# A minibinder for a RidA family protein

The target was a RidA family protein from Alphaproteobacteria.

Target sequence: MADIKRINSIKNRLSSAVIHNDTAYLSGQVPWDAQNESIEDQTLDVLTKIDQTLADAGTSKDKLLSATIWLTHMEDFDAFNTVWDRWIPEGCEPSRATVGAPLAQLKNHEFRIEIAVIAAI

Starting binder sequence: GRFSREEQVRRAREAFREFIRRFGGDPELAARARELLALAAEDPRKALRKLQRWRIFEIPDDSPAARAAVDELFEQVRKILYQ

This is the structural model for those sequences.
């Protein structure tokens, strides 16, 4: 059986990260602790959660390979990038896609962003 | 086996107090850390988010010692609140 490590699993639903062949695949993060806040605060919340999950996987944002960003409102693109550009270490930018999409909506929640990343270990 | 919310708050606040003890000779560092220390009692996850904002945006480029100190504080508090 291939060695697959799963970090912070929710039974029968998802893992926060899955590790295989020295690569960490992270679940998308939404700004649970900044719902209804500005796009800047929502991005900071998501990136902090990504920092934690990367650390749990034994890696860090200087080893990002790929990032996908979903924005509920594409007019948030520049404000999102202001936060992202300062968070990424110089020379460590991953491949990236930023797309508009309706995000998971719960009653009374406004999620403006979701980010999923893949990182080397 | 991780920390309860009360223990997370206690340990996070101690990290801010220790930072103030070590770096309080810089009045800007001390003032910001005291603000976050107070916030951590009410909303520790928000305190961590504001600490990240401070770390990313609010430290002058000519202050590498301050950046290193705040980076260390951020890592410590993040680990406490997510462990």
């Amino acid at each position: 059986m291939a060695d697959i490590k799963r970090i912070n699993s929710i039974k029968n639903r998802l893992s926060s990260a899955v590790i295989h062949n020295d690569t960490a695949y992270l679940s998308g993060q939404v700004p649970w602790d900044a719902q209804n806040e500005s796009i800047e605060d929502q991005t900071l919340d998501v990136l902090t959660k990504i920092d934690q999950t990367l650390a749990d996987a034994g890696t860090s944002k200087d080893k990002l390979l790929s990032a996908t960003i979903w924005l509920t409102h594409m007019e948030d693109f520049d404000a999102f990038n202001t936060v992202w550009d300062r968070w990424i270490p110089e020379g460590c930018e991953p491949s990236r896609a930023t797309v508009g999409a309706p995000l998971a909506q719960l009653k009374n929640h406004e999620f403006r962003i979701e980010i999923a990343v893949i990182a080397a270990i | 086996g991780r920390f309860s919310r009360e223990e997370q708050v206690r340990r996070a606040r101690e990290a801010f107090r220790e930072f103030i003890r070590r770096f309080g000779g810089d009045p800007e560092l001390a003032a910001r850390a005291r603000e976050l220390l107070a916030l951590a009692a009410e909303d520790p996850r928000k305190a961590l988010r504001k600490l990240q904002r401070w770390r990313i945006f609010e430290i002058p480029d000519d202050s590498p010692a301050a950046r290193a100190a705040v980076d260390e504080l951020f890592e410590q508090v993040r680990k406490i609140l997510y462990q």

All structures and outcomes here reflect how a prediction model saw the interface, and none was measured in a lab.

## Binder helix 3 and its neighbours

The first design, R45N+F57I, was predicted to weaken binding severely. Binder R45 had formed a salt bridge with target D33, which neutral asparagine cannot do, and the F57 ring had rested against target T82, V83 and R86. The variant could not be placed reliably, so either loss may have mattered.

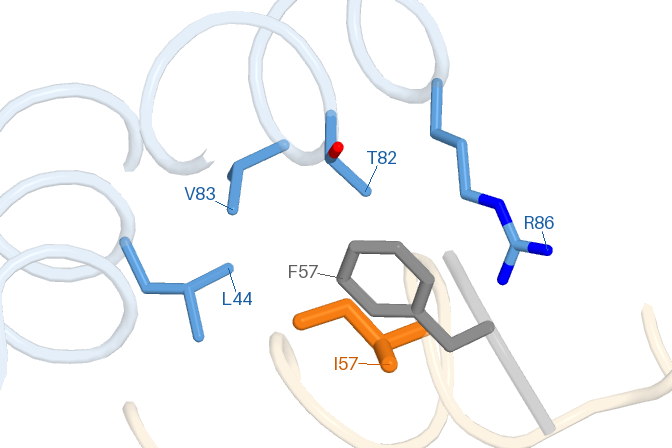
Binder F57I near target L44, T82, V83 and R86, with the old side chain gray, the new one orange and target residues blue. Here and below, any dashes link polar atoms that lie close in one sampled model; the text counts only contacts that most of the models share.

R49Q+Y82R also had a strongly negative predicted effect. Binder R49 had hydrogen-bonded to the backbone of target D33 and lain across A34, D41, L44 and D45, while binder Y82 had hydrogen-bonded to target K49. No dependable complex emerged. Glutamine may cover too little surface, and arginine would bring positive charge toward that lysine.

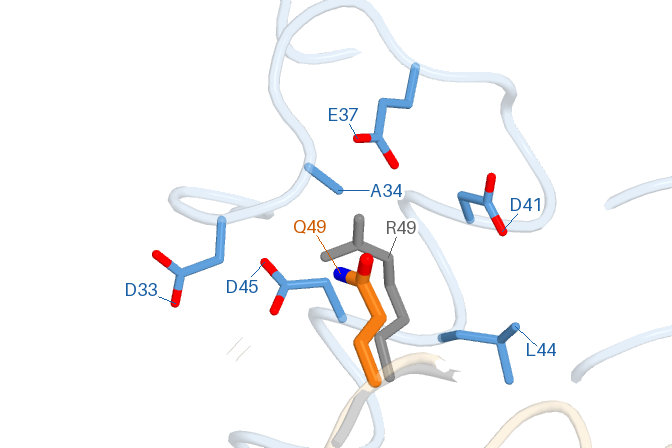
Binder R49Q beside target D33, A34, D41, L44 and D45.

For F57Y+R78L, the prediction was heavy damage. Tyrosine added a hydroxyl to the ring facing target V83, and leucine could not reproduce binder R78's hydrogen bond to target Q52. With the binder's position unresolved, the two changes could not be separated.

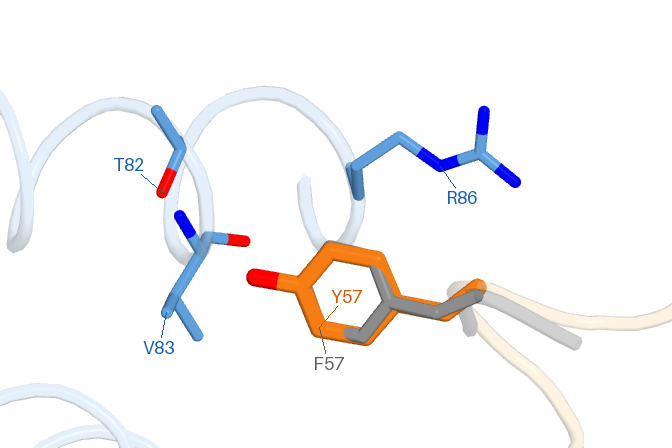
Binder F57Y beside target T82, V83 and R86.

E14A+R49Y was predicted to strengthen binding and became the working design. Binder position 14 made no lasting contact with either side chain. Y49 gave up the hydrogen bond to target D33 but still covered A34, D41, L44 and D45, and salt bridges appeared from binder K46 to target E37 and from binder K50 to target D41. A broad, rigid ring may suit this surface, although its contribution was not isolated.

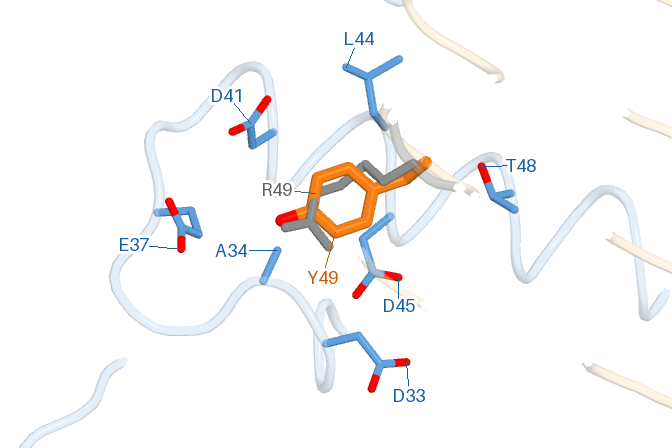
Binder R49Y among target D33, A34, D41, L44 and D45.

The predicted effect of L37E+Q52L was positive, and both changes were carried forward. Binder position 37 stayed clear of the target. Binder Q52 had hydrogen-bonded to target T48 and D51, whereas leucine settled against L44, T48 and W87. Burying those nonpolar surfaces plausibly outweighed the lost hydrogen bonds and the K46 salt bridge, which also disappeared.

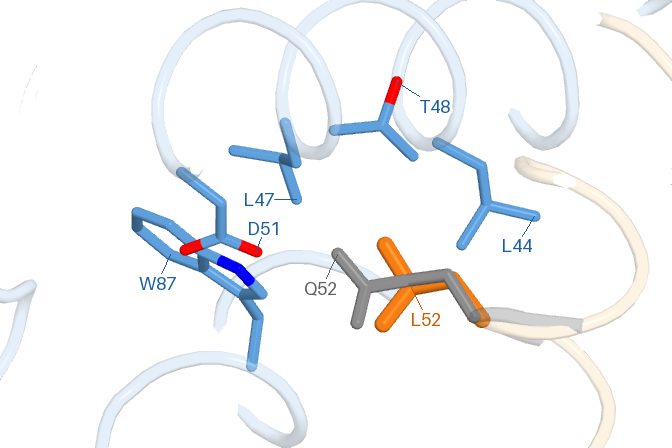
Binder Q52L among target L44, L47, T48, D51 and W87.

## Around target T48 and Q52

K46G+Y82E was predicted to be highly damaging. Binder K46 had only grazed target E37, but glycine tends to destabilize helices. Glutamate at binder 82 might have complemented target K49, yet it removed the ring lying against target Q52. The model found no convincing arrangement for the complex.

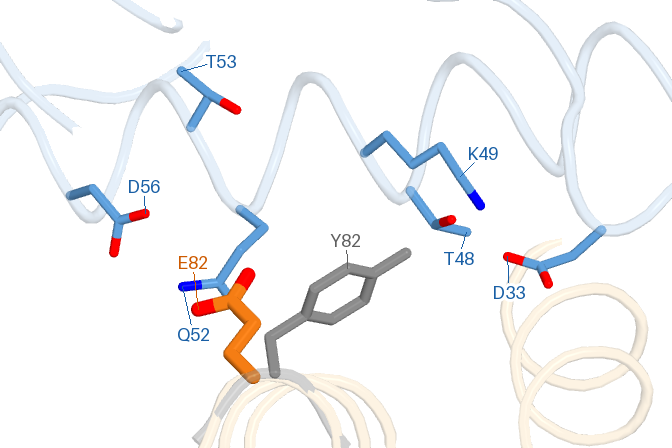
Binder Y82E, laid onto the earlier design's pose, near target T48, K49 and Q52.

With L48M+K79Q, binding was predicted to weaken. Methionine met target T48 as leucine had, and binder position 79 lost its faint contact with target Q52. Binder Y82's hydrogen bond to target K49 also vanished, which may explain more than the local contacts did.

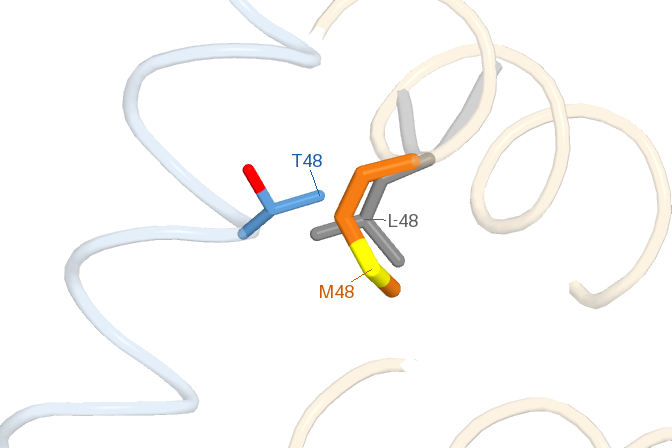
Binder L48M beside target T48.

L48I+I56L was predicted to be advantageous and gave the new working design. Binder I48 still touched target T48, and L56 kept both the backbone hydrogen bond to target R86 and the contacts with R86 and W87. Binder R78 now reached target T48 as well. Both changes merely shifted side-chain branching, so a closer fit was a plausible explanation.

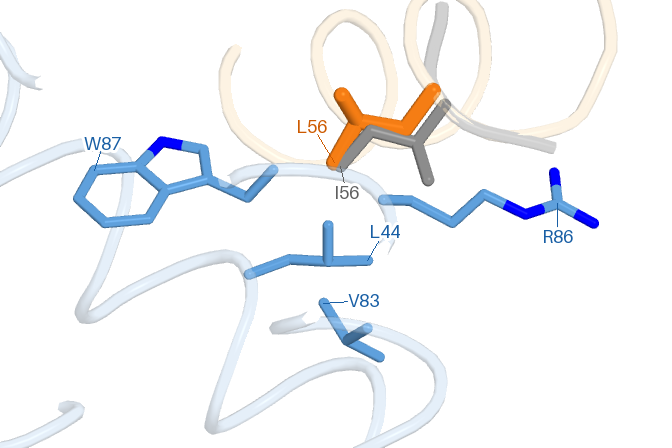
Binder I56L near target L44, V83, R86 and W87.

K79Q+Y82V had a large negative predicted effect. Binder position 79 still brushed target Q52. Y82 had spanned target T48, K49 and Q52 and regained its hydrogen bond to K49, but valine reached only Q52. Binder L52 also lost touch with target L47, and binder F74 with target D51. K79Q had appeared in a less damaging pair, so the missing tyrosine was the likelier cause.

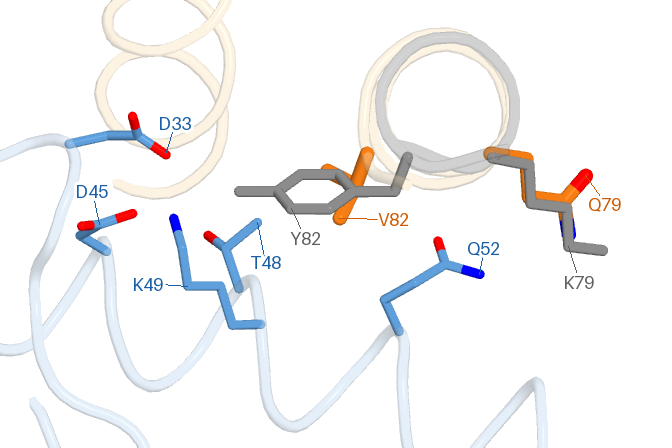
Binder Y82V and K79Q near target T48, K49 and Q52.

Predicted binding weakened sharply with L52F+R78Y, and no trustworthy complex was obtained. Binder L52 had nestled among target L44, L47 and W87, where phenylalanine may be too bulky. Binder R78 had run along target T48, D51 and Q52, hydrogen-bonding to the last, and tyrosine lacks its charge and flexibility.

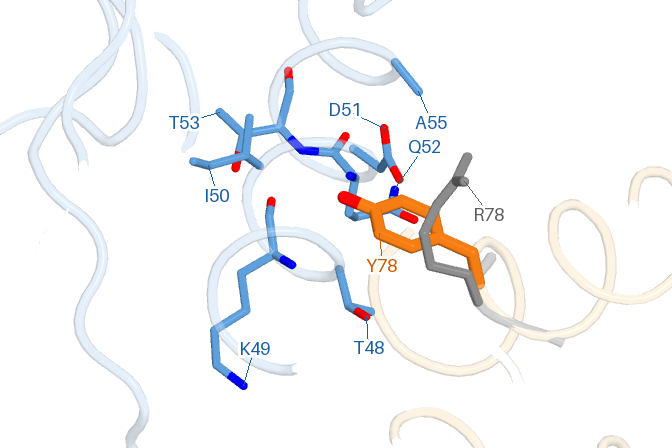
Binder R78Y, laid onto the earlier design's pose, near target T48, D51 and Q52.

## The face from target D41 to D51

The pair K50H+F74T was predicted to do substantial damage. Histidine, being shorter and mostly neutral, was a poor substitute in binder K50's salt bridge with target D41. Threonine offered much less surface than binder F74 had presented to target T48 and D51. These remained inferences, since the binding mode was uncertain.

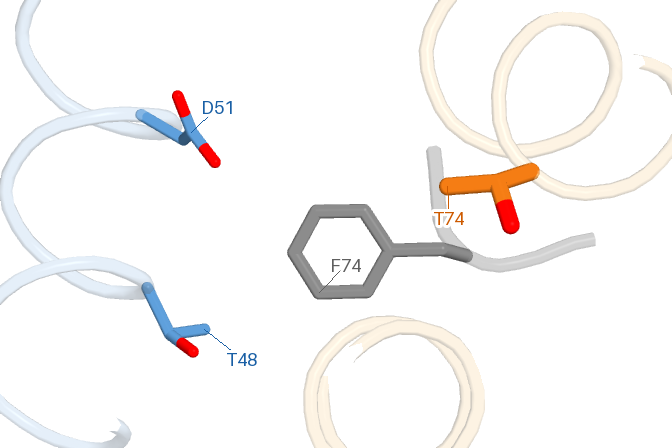
Binder F74T beside target T48 and D51.

For R53Y+R78E, the predicted effect was markedly negative. Binder R53 had leaned on target L44, and tyrosine replaced that flexible chain with a ring. Glutamate at binder 78 would put negative charge near target D51, making repulsion a reasonable suspect, though the variant had no reliable placement to confirm it.

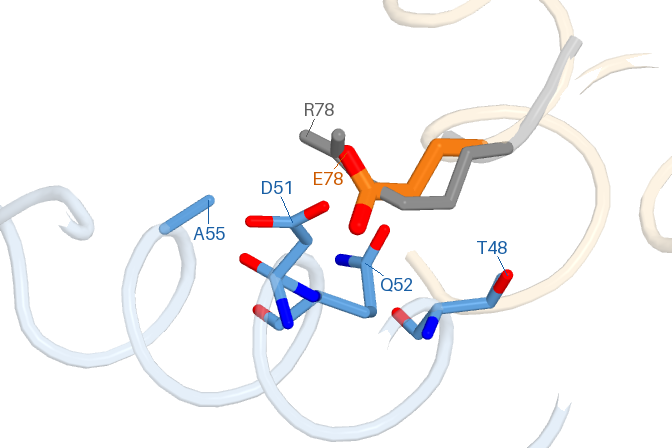
Binder R78E, laid onto the earlier design's pose, near target T48, D51, Q52 and A55.

## From target R86 across to D33

L56F+F74Y was predicted to weaken binding greatly. Binder L56 had fitted against target R86 and W87, where a ring might crowd the backbone hydrogen bond to R86. Tyrosine at binder 74 added a hydroxyl near target T48 and D51. The model could not seat this variant with any certainty.

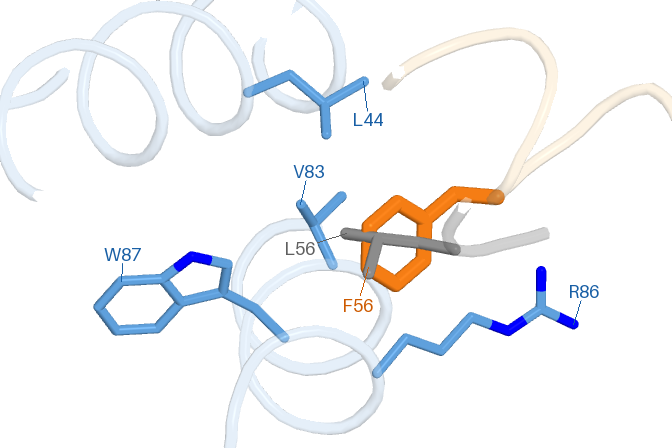
Binder L56F near target L44, V83, R86 and W87.

R53K+F57H likewise came out as severely damaging in the prediction, with no credible docked structure. Lysine kept the charge of binder R53, next to target L44, while histidine made the ring facing target T82, V83 and R86 smaller and more polar. Isoleucine, tyrosine and histidine at binder 57 had all accompanied large losses, suggesting a preference for phenylalanine, though each had a partner change.

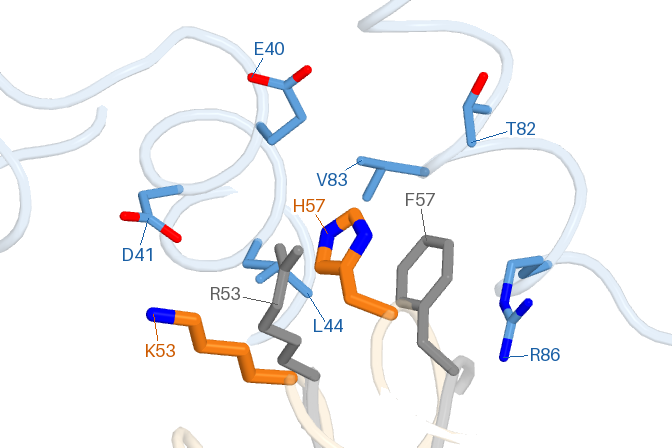
Binder F57H and R53K near target D41, L44, T82, V83 and R86.

The predicted effect of R45M+Y49F was strongly negative. Binder M45 still touched target D33 but lost the salt bridge, while F49 covered the same target residues as tyrosine. The contacts of binder L52 with target L47 and binder F74 with target D51 also disappeared. The lost charge pair seemed the simpler explanation and agreed with the R45N design, but the missing hydroxyl could have contributed.

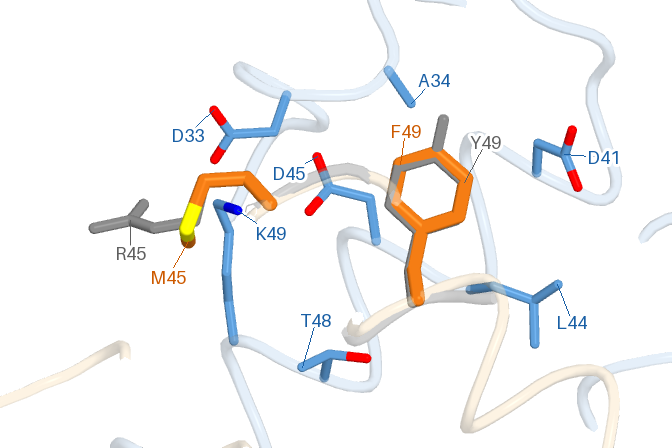
Binder Y49F and R45M near target D33, A34, D41, L44 and D45.

L56I+K79E was predicted to weaken binding. Binder I56 kept the backbone hydrogen bond to target R86 but traded contact with W87 for L44, and binder E79 only skimmed target Q52 and A55. Binder R78 lost target T48, and binder R67 came close to the like-charged target R86. This fitted a preference for leucine at binder 56, although K79E may have shared the responsibility.

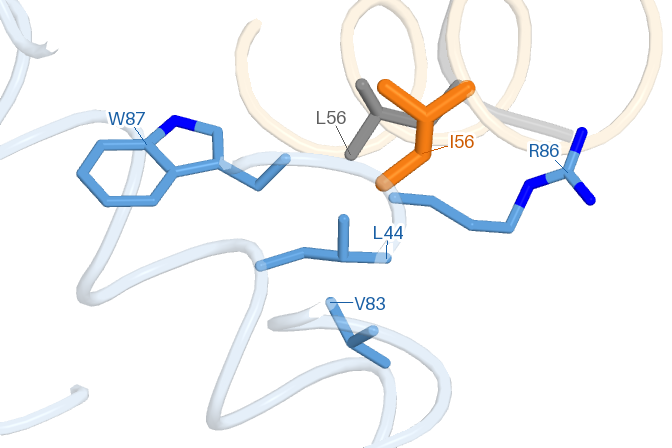
Binder L56I near target L44, V83, R86 and W87.

## What the target wants from a binder

The best design carried E14A+L37E+L48I+R49Y+Q52L+I56L. It was predicted to bind far more strongly than the start, with a confidently modelled interface.

Final binder sequence: GRFSREEQVRRARAAFREFIRRFGGDPELAARARELEALAAEDPRKAIYKLLRWRLFEIPDDSPAARAAVDELFEQVRKILYQ

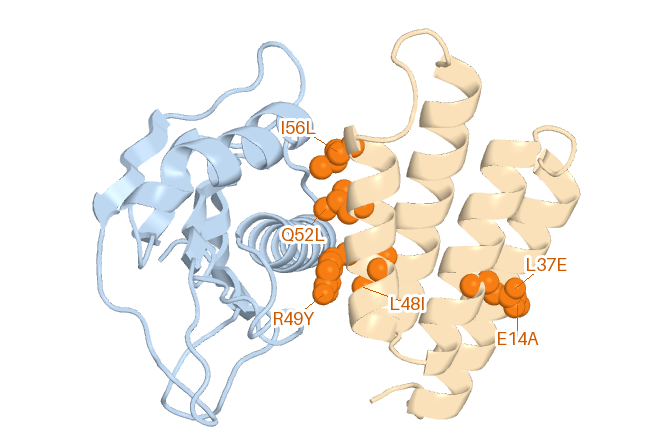
The final complex, with the target pale blue, the binder pale orange and side chains that differ from the start as orange spheres.

The predictions favored a hydrophobic centre on binder helix 3: leucine at 52 against target L44, L47 and W87, leucine at 56 against R86 and W87, and phenylalanine at 57 against T82, V83 and R86. Beside it, they favored binder I48 on target T48, and binder Y49 and R53 over target L44. Positive side chains at binder 45 and 50 complemented target D33 and D41. On helix 4, binder F74, R78 and Y82 covered the target from T48 to Q52, with R78 hydrogen-bonding to Q52 and Y82 to K49.

The predictions disfavored rings at binder 52 or 56, loss of positive charge at 45, 50 or 78, and replacement of F57, F74 or Y82. Because the changes always came in pairs, these preferences are firmest where several designs agreed, as at binder 57, 78 and 82.